Researcher: The target is an HTH cro/C1-type domain-containing protein from Actinomycetes.

Target sequence: MERNAELGDFLRTRRARMSPADAGVAPGGGVRRVPGLRREEVAYVAGVSTDYYTRLEQGRHPNVSEAVLDAVARALRLDDDERGHLFDLARPRTTRPRRHRVERVQRVRPEVHQMLDFLNGVSPAFVANHRQDVLAANQLARALITDWDKLPYRERNFARYVLLDPGARELYLNWREVAETVVADLRLEAGRHPDDARLNELIGEAVVKVPEFGSWWDSHRVAQCVHGTQRFQHPVVGEITLHHETLVFPADPGQTVCVYTAEPGSASAQALALLASWSAPENTAAPEPAEADPGAA

Starting binder: GDDDEDEEEKKEILREVLEDLEYALEYGAFGYGSLVDFLEEYGKDDPNLPDIDLEKIAKHPSEITDEEVREWIEKLEEYLEQ

Modeller: All structures here are computed, and the effects on binding are predicted from them rather than measured.

Researcher: The first step puts E26K in the binder's helix 1 and F30E in helix 2. What happens?

Modeller: Predicted affinity increases, making this the incumbent, the best design so far. Binder F30 rests against target V134, L135 and A136. Glutamate still reaches L135 and A136, and adds a hydrogen bond to target H113. That bond may explain the gain, since position 26 has no stable target contact either way, but the mutations are not tested separately.

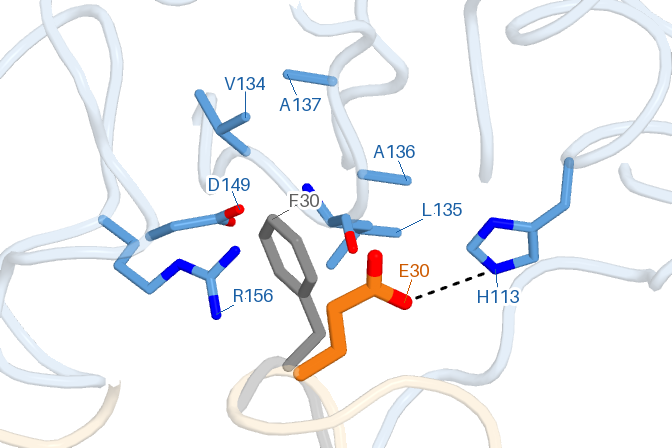
Binder F30E near target H113, L135 and A136, with the old side chain gray, the new one orange and target residues blue. Each close-up shows one of several predicted models, with close polar atoms joined by dashes; the text goes by what most predictions agree on, which may be fewer bonds.

Researcher: What about A29Y and G33I, both in helix 2?

Modeller: Predicted affinity decreases sharply, so neither is kept. The backbone of binder A29 hydrogen-bonds to target R156, while G33 grazes target V105 and Y153. The variant cannot be placed reliably, so crowding by the larger side chains is only a guess.

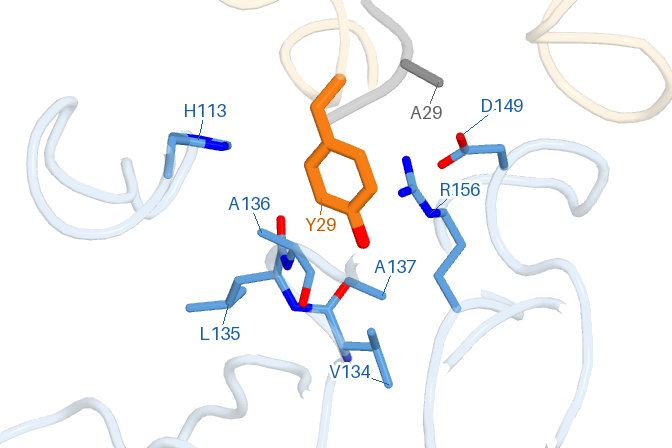
Binder A29Y, overlaid on the earlier pose, near target D149 and R156.

Researcher: And K75E alone, in helix 4?

Modeller: It lowers predicted affinity and is dropped. Neither residue makes lasting contact with the target. Elsewhere, binder E30 loses its hydrogen bond to target H113 and binder E41 leaves target H100, but the contacts don't show how the charge reversal would cause that.

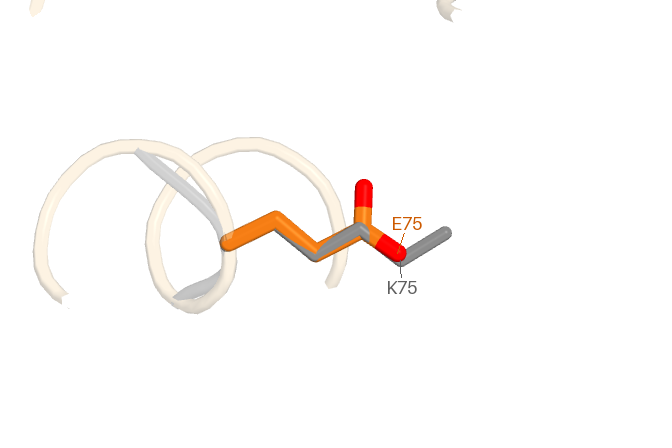
Binder K75E, with the old binder overlaid on the new pose and no target residue close enough to draw.

Researcher: How does the binder fare with E16W in helix 1, I52F in a loop and K56Y in helix 3?

Modeller: Predicted affinity increases, and all three carry forward. Binder W16 lies against target R104, as the glutamate did, and an indole ring offers arginine a broad face to rest on. Positions 52 and 56 have no stable target contact before or after. Binder A58 gains a backbone-to-backbone hydrogen bond with target Y153, while binder E19 and A29 lose backbone bonds to target R107 and R156. No single mutation can take the credit.

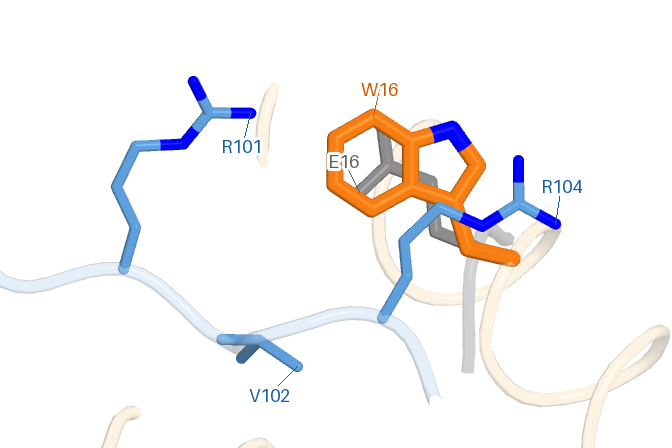
Binder E16W beside target R101, V102 and R104.

Researcher: What do S34P and F38M in helix 2 do, together with A58V in helix 3?

Modeller: They bring a large decrease in predicted affinity, and the incumbent stands. Binder S34 skims target residues 102 to 105, whereas proline meets R107. M38 keeps a faint contact with target V102, and V58 keeps the backbone bond. However, binder E30 loses target H113 and L135, and binder D37 loses its bond to the backbone of target E103. Proline may distort the helix carrying both.

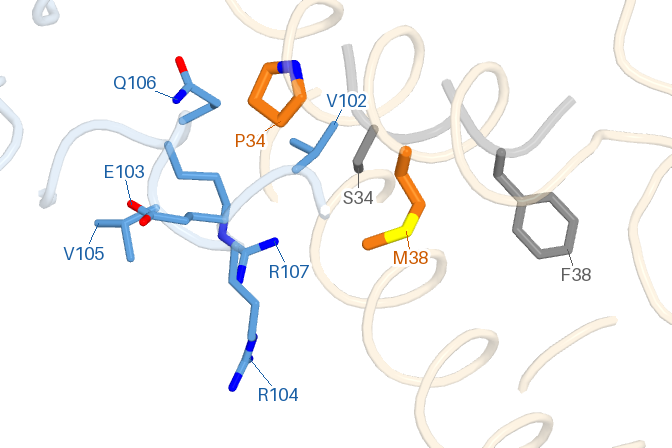
Binder S34P and F38M along the target stretch from V102 to R107.

Researcher: Suppose helix 1 takes D20E and a loop takes P61N.

Modeller: Predicted affinity falls steeply, and the pair is discarded. Binder D20 hydrogen-bonds to the backbone of target V105 and forms a salt bridge with R107. The longer glutamate keeps that hydrogen bond but pairs with R104 instead. Nearby, binder E19 loses its bridge to R107, and binder Y23 loses target V105 and V108. P61N trades packing on target L151 for a hydrogen bond to R156. The acid's length may matter, though either mutation could be responsible.

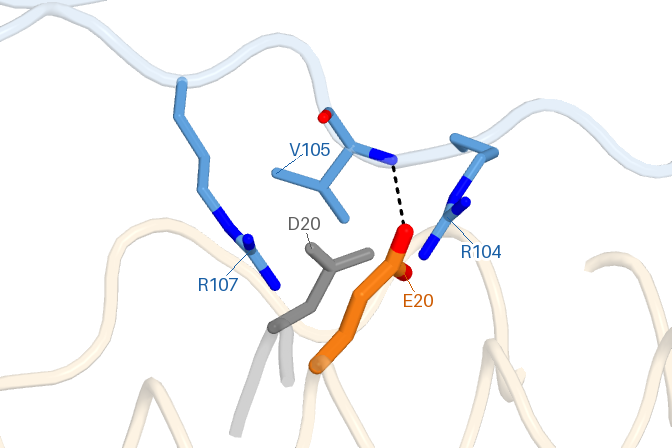
Binder D20E with target R104, V105 and R107.

Researcher: What does D37R do by itself in helix 2?

Modeller: It greatly decreases predicted affinity, so aspartate stays. Binder D37 bridges to target R154 and R198, hydrogen-bonds to the E103 backbone and touches V102. Arginine still finds packing against target E103, Y153 and R198, but puts a positive charge beside R154 and R198. Swapping attraction for repulsion is the likely cost.

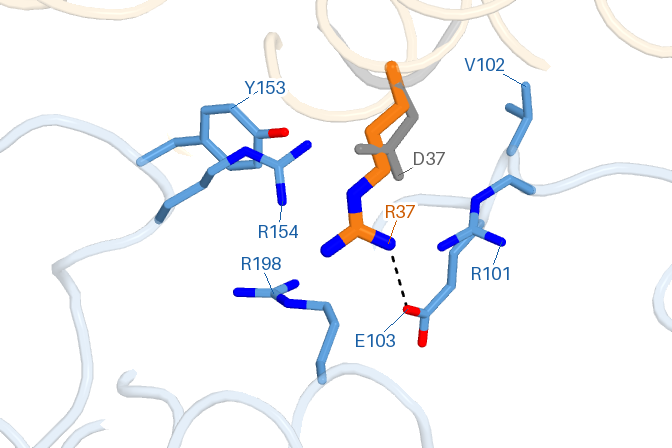
Binder D37R among target E103, Y153, R154 and R198.

Researcher: And E40A, a turn further along that helix?

Modeller: Predicted affinity decreases, and the incumbent keeps E40. This glutamate also forms a salt bridge with target R154, whereas the short, uncharged alanine holds no contact. Binder E41 also comes off target H100. The bridge appears to be worth having even with D37 on the same arginine.

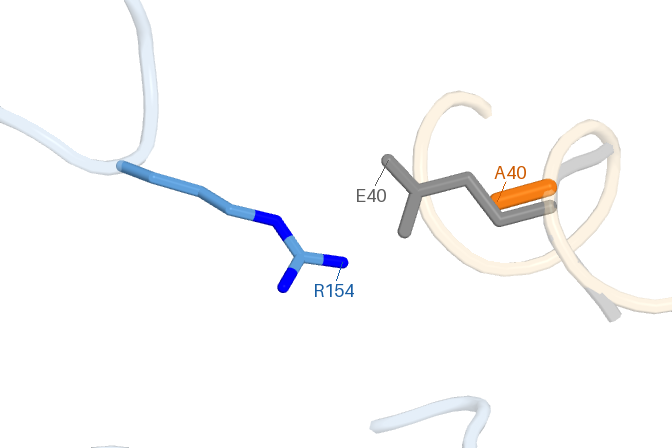
Binder E40A and target R154.

Researcher: What comes of Y27K, S34M and K59W, in helices 1, 2 and 3?

Modeller: A large drop in predicted affinity, so none is retained. Binder position 27 exchanges packing on target H113 for a salt bridge with D117. M34 presses on target V105 and R107, and W59 adds target E155 to the existing P152 contact. But the binder shifts, W16 and E19 lose target R104, and D20 loses its bond to V105. The new contacts apparently do not make up for the old.

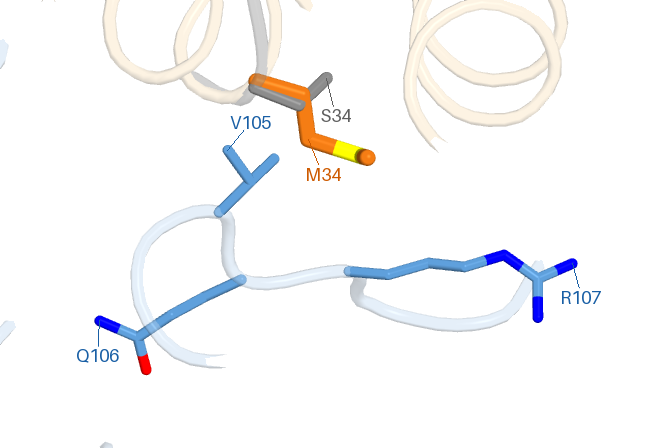
Binder S34M near target V105, Q106 and R107, with the old binder overlaid on the new pose.

Researcher: How about Y23E in helix 1, with D37S and E40K in helix 2?

Modeller: Predicted affinity decreases greatly, leaving the incumbent in place. The variant has no trustworthy pose, so I can only describe what is removed. Binder Y23 lies against target V105 and R107 and hydrogen-bonds to H113 and the V108 backbone. Both acids facing target R154 also go, one replaced by a lysine that could repel it.

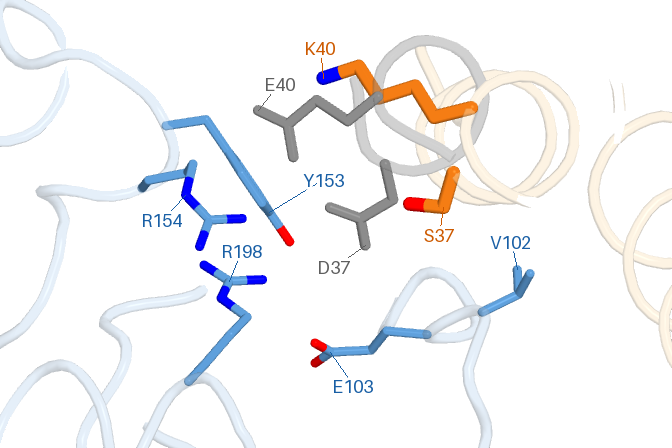
Binder D37S and E40K with target Y153, R154 and R198.

Researcher: What if the step combines E9L and Y23F in helix 1 with A29R in helix 2?

Modeller: Predicted affinity goes down, and the set is dropped. Lacking the hydroxyl, binder F23 makes neither of tyrosine's hydrogen bonds and retains only target R107. L9 replaces a salt bridge to target R99 with packing on R99 and H100. Position 29 moves from target D149 to H113, which binder Y27 and E30 no longer engage. Disruption around H113 is a plausible contributor.

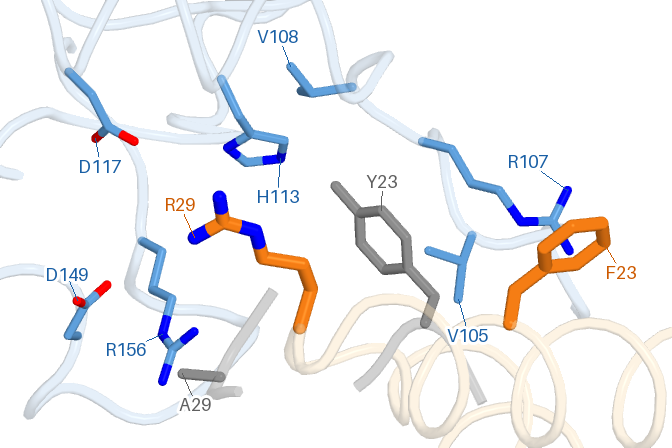
Binder Y23F and A29R near target R107, V108, H113 and D149.

Researcher: And Y23D paired with A58I?

Modeller: The decrease in predicted affinity is large, and neither carries forward. Binder D23 touches target R107 but lacks tyrosine's other contacts, probably because it is too short. I58 only brushes target P152, Y153 and R154, without the backbone bond. Binder Y27, E30 and S62 also lose their packing on target H113, L135 and K150, respectively.

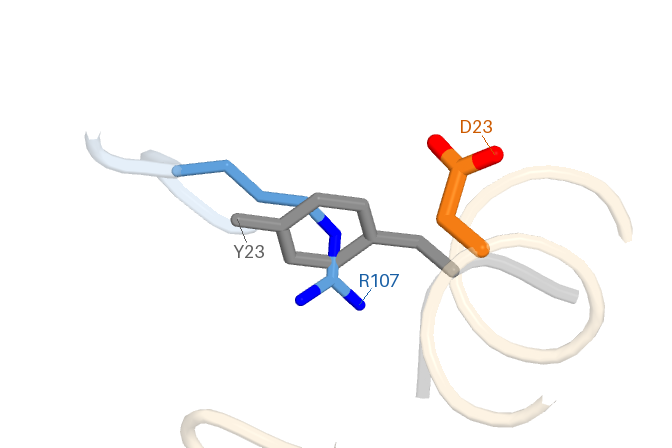
Binder Y23D beside target R107, with the old binder overlaid on the new pose.

Researcher: What follows from E30K, V36F and E40Q, all in helix 2?

Modeller: Predicted affinity drops sharply, so the incumbent remains. Binder K30 gives up target H113, L135 and A136 for a backbone bond to R156. V36 sits against target Y153, but the bulkier phenylalanine finds no stable partner, and neutral Q40 loses the bridge to target R154. Binder A58 loses its bond to Y153 too. Any of these could outweigh the contacts gained along helix 1.

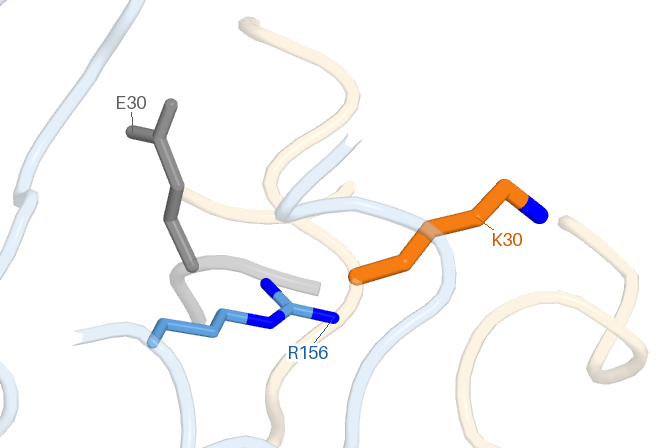
Binder E30K and target R156, with the old binder overlaid on the new pose.

Researcher: What about Y27N with D37W?

Modeller: Predicted affinity is far lower, and both are set aside. The mutations remove the ring facing target H113 and the acid that pairs with target R154 and R198. With no dependable pose, what the replacements touch is unknown.

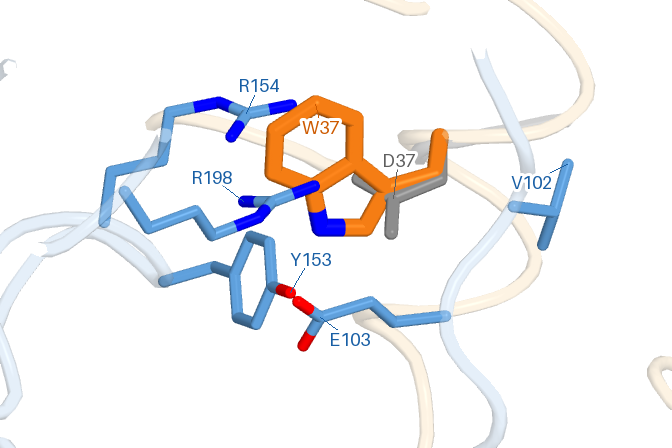
Binder D37W, overlaid on the earlier pose, near target E103, R154 and R198.

Researcher: How does I73R alone, in helix 4, turn out?

Modeller: It increases predicted affinity and joins the incumbent. Neither isoleucine nor arginine has a persistent target contact here. Elsewhere, binder E19 switches from a salt bridge to a backbone hydrogen bond with target R107. The contacts don't explain the gain.

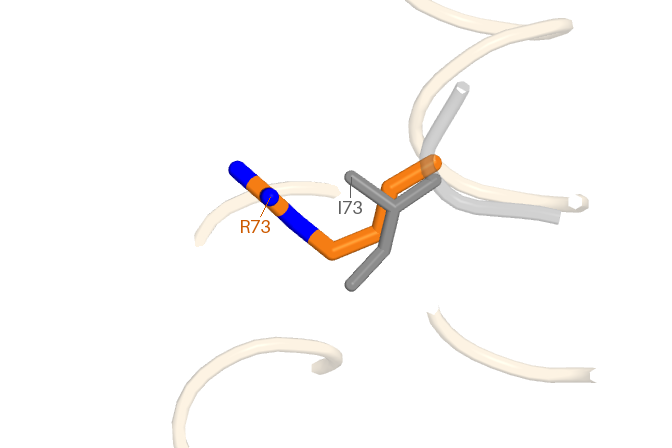
Binder I73R, with no target residue close enough to draw.

Researcher: What happens with I13V and Y23N in helix 1, plus G31P in helix 2?

Modeller: Predicted affinity decreases by a wide margin, and none is kept. Binder N23 merely brushes target P110, with none of tyrosine's packing or hydrogen bonds. V13 keeps target V102 but exchanges H100 for V105, and P31 loses glycine's faint contact with target V105. The binder also shifts, taking W16 off target H100 and R104 and breaking the bridge from binder E19 to R104. Losing the tyrosine may unseat helix 1, though the proline could also disturb helix 2.

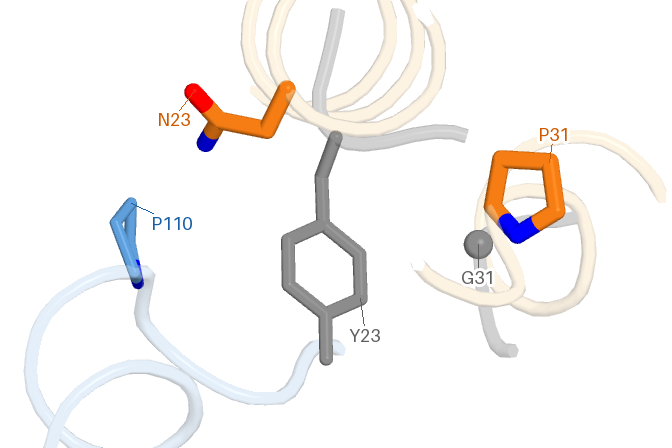
Binder Y23N and G31P with target P110, the old binder overlaid on the new pose.

Researcher: And Y27Q on its own?

Modeller: Predicted affinity decreases steeply, so tyrosine stays. Binder Y27 leans on target H113, while glutamine only grazes D117. The binder changes position, with I13 and W16 leaving target H100, and W16 also leaving R104. The ring may help seat helix 1, which would fit the losses in the steps containing Y27K and Y27N.

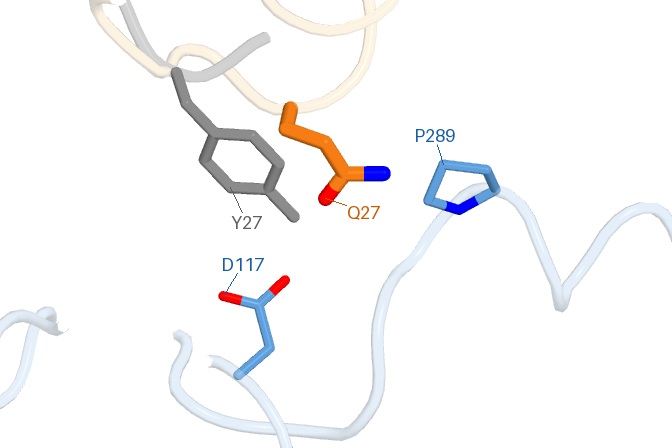
Binder Y27Q near target D117 and P289, with the old binder overlaid on the new pose.

Researcher: Which design is best overall?

Modeller: The one carrying E16W, E26K, F30E, I52F, K56Y and I73R. Its predicted affinity is far above the starting binder's, and its interface is modelled with confidence.

Final binder: GDDDEDEEEKKEILRWVLEDLEYALKYGAEGYGSLVDFLEEYGKDDPNLPDFDLEYIAKHPSEITDEEVREWREKLEEYLEQ

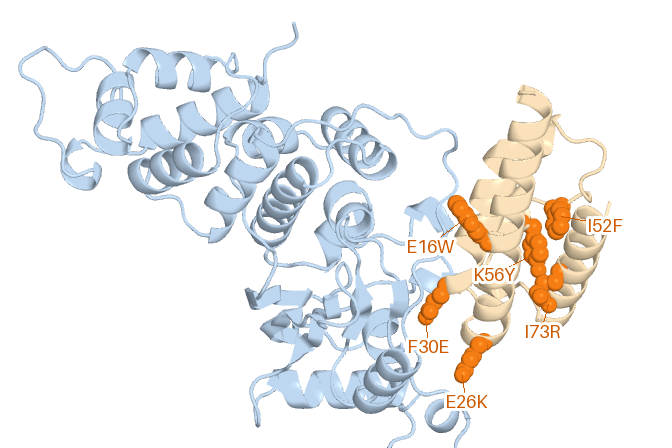
The whole final complex, with the target pale blue, the binder pale orange and side chains that differ from the start as orange spheres.

Researcher: So what does this target want from a binder?

Modeller: The predictions favor acids facing its arginines, with aromatic rings along helix 1. The clearest cases, each changed alone, are binder D37 at target R154 and R198, binder E40 at R154, and binder Y27 against target H113. Steps with several mutations also point to tyrosine at binder position 23, whose ring and hydroxyl both find partners, and to a short acid at 20, reaching target R107 and the V105 backbone. Glutamate at 30 and tryptophan at 16 suit target H113 and R104 in the models, though neither is tested alone. Away from the interface, the predictions prefer binder R73 and K75 for reasons the contacts leave open.

They disfavor positive charge near target R154 and R198, and the loss of either tyrosine. Less certainly, they argue against prolines in helix 2 and bulkier side chains at binder positions 29, 33, 34, 36 and 58.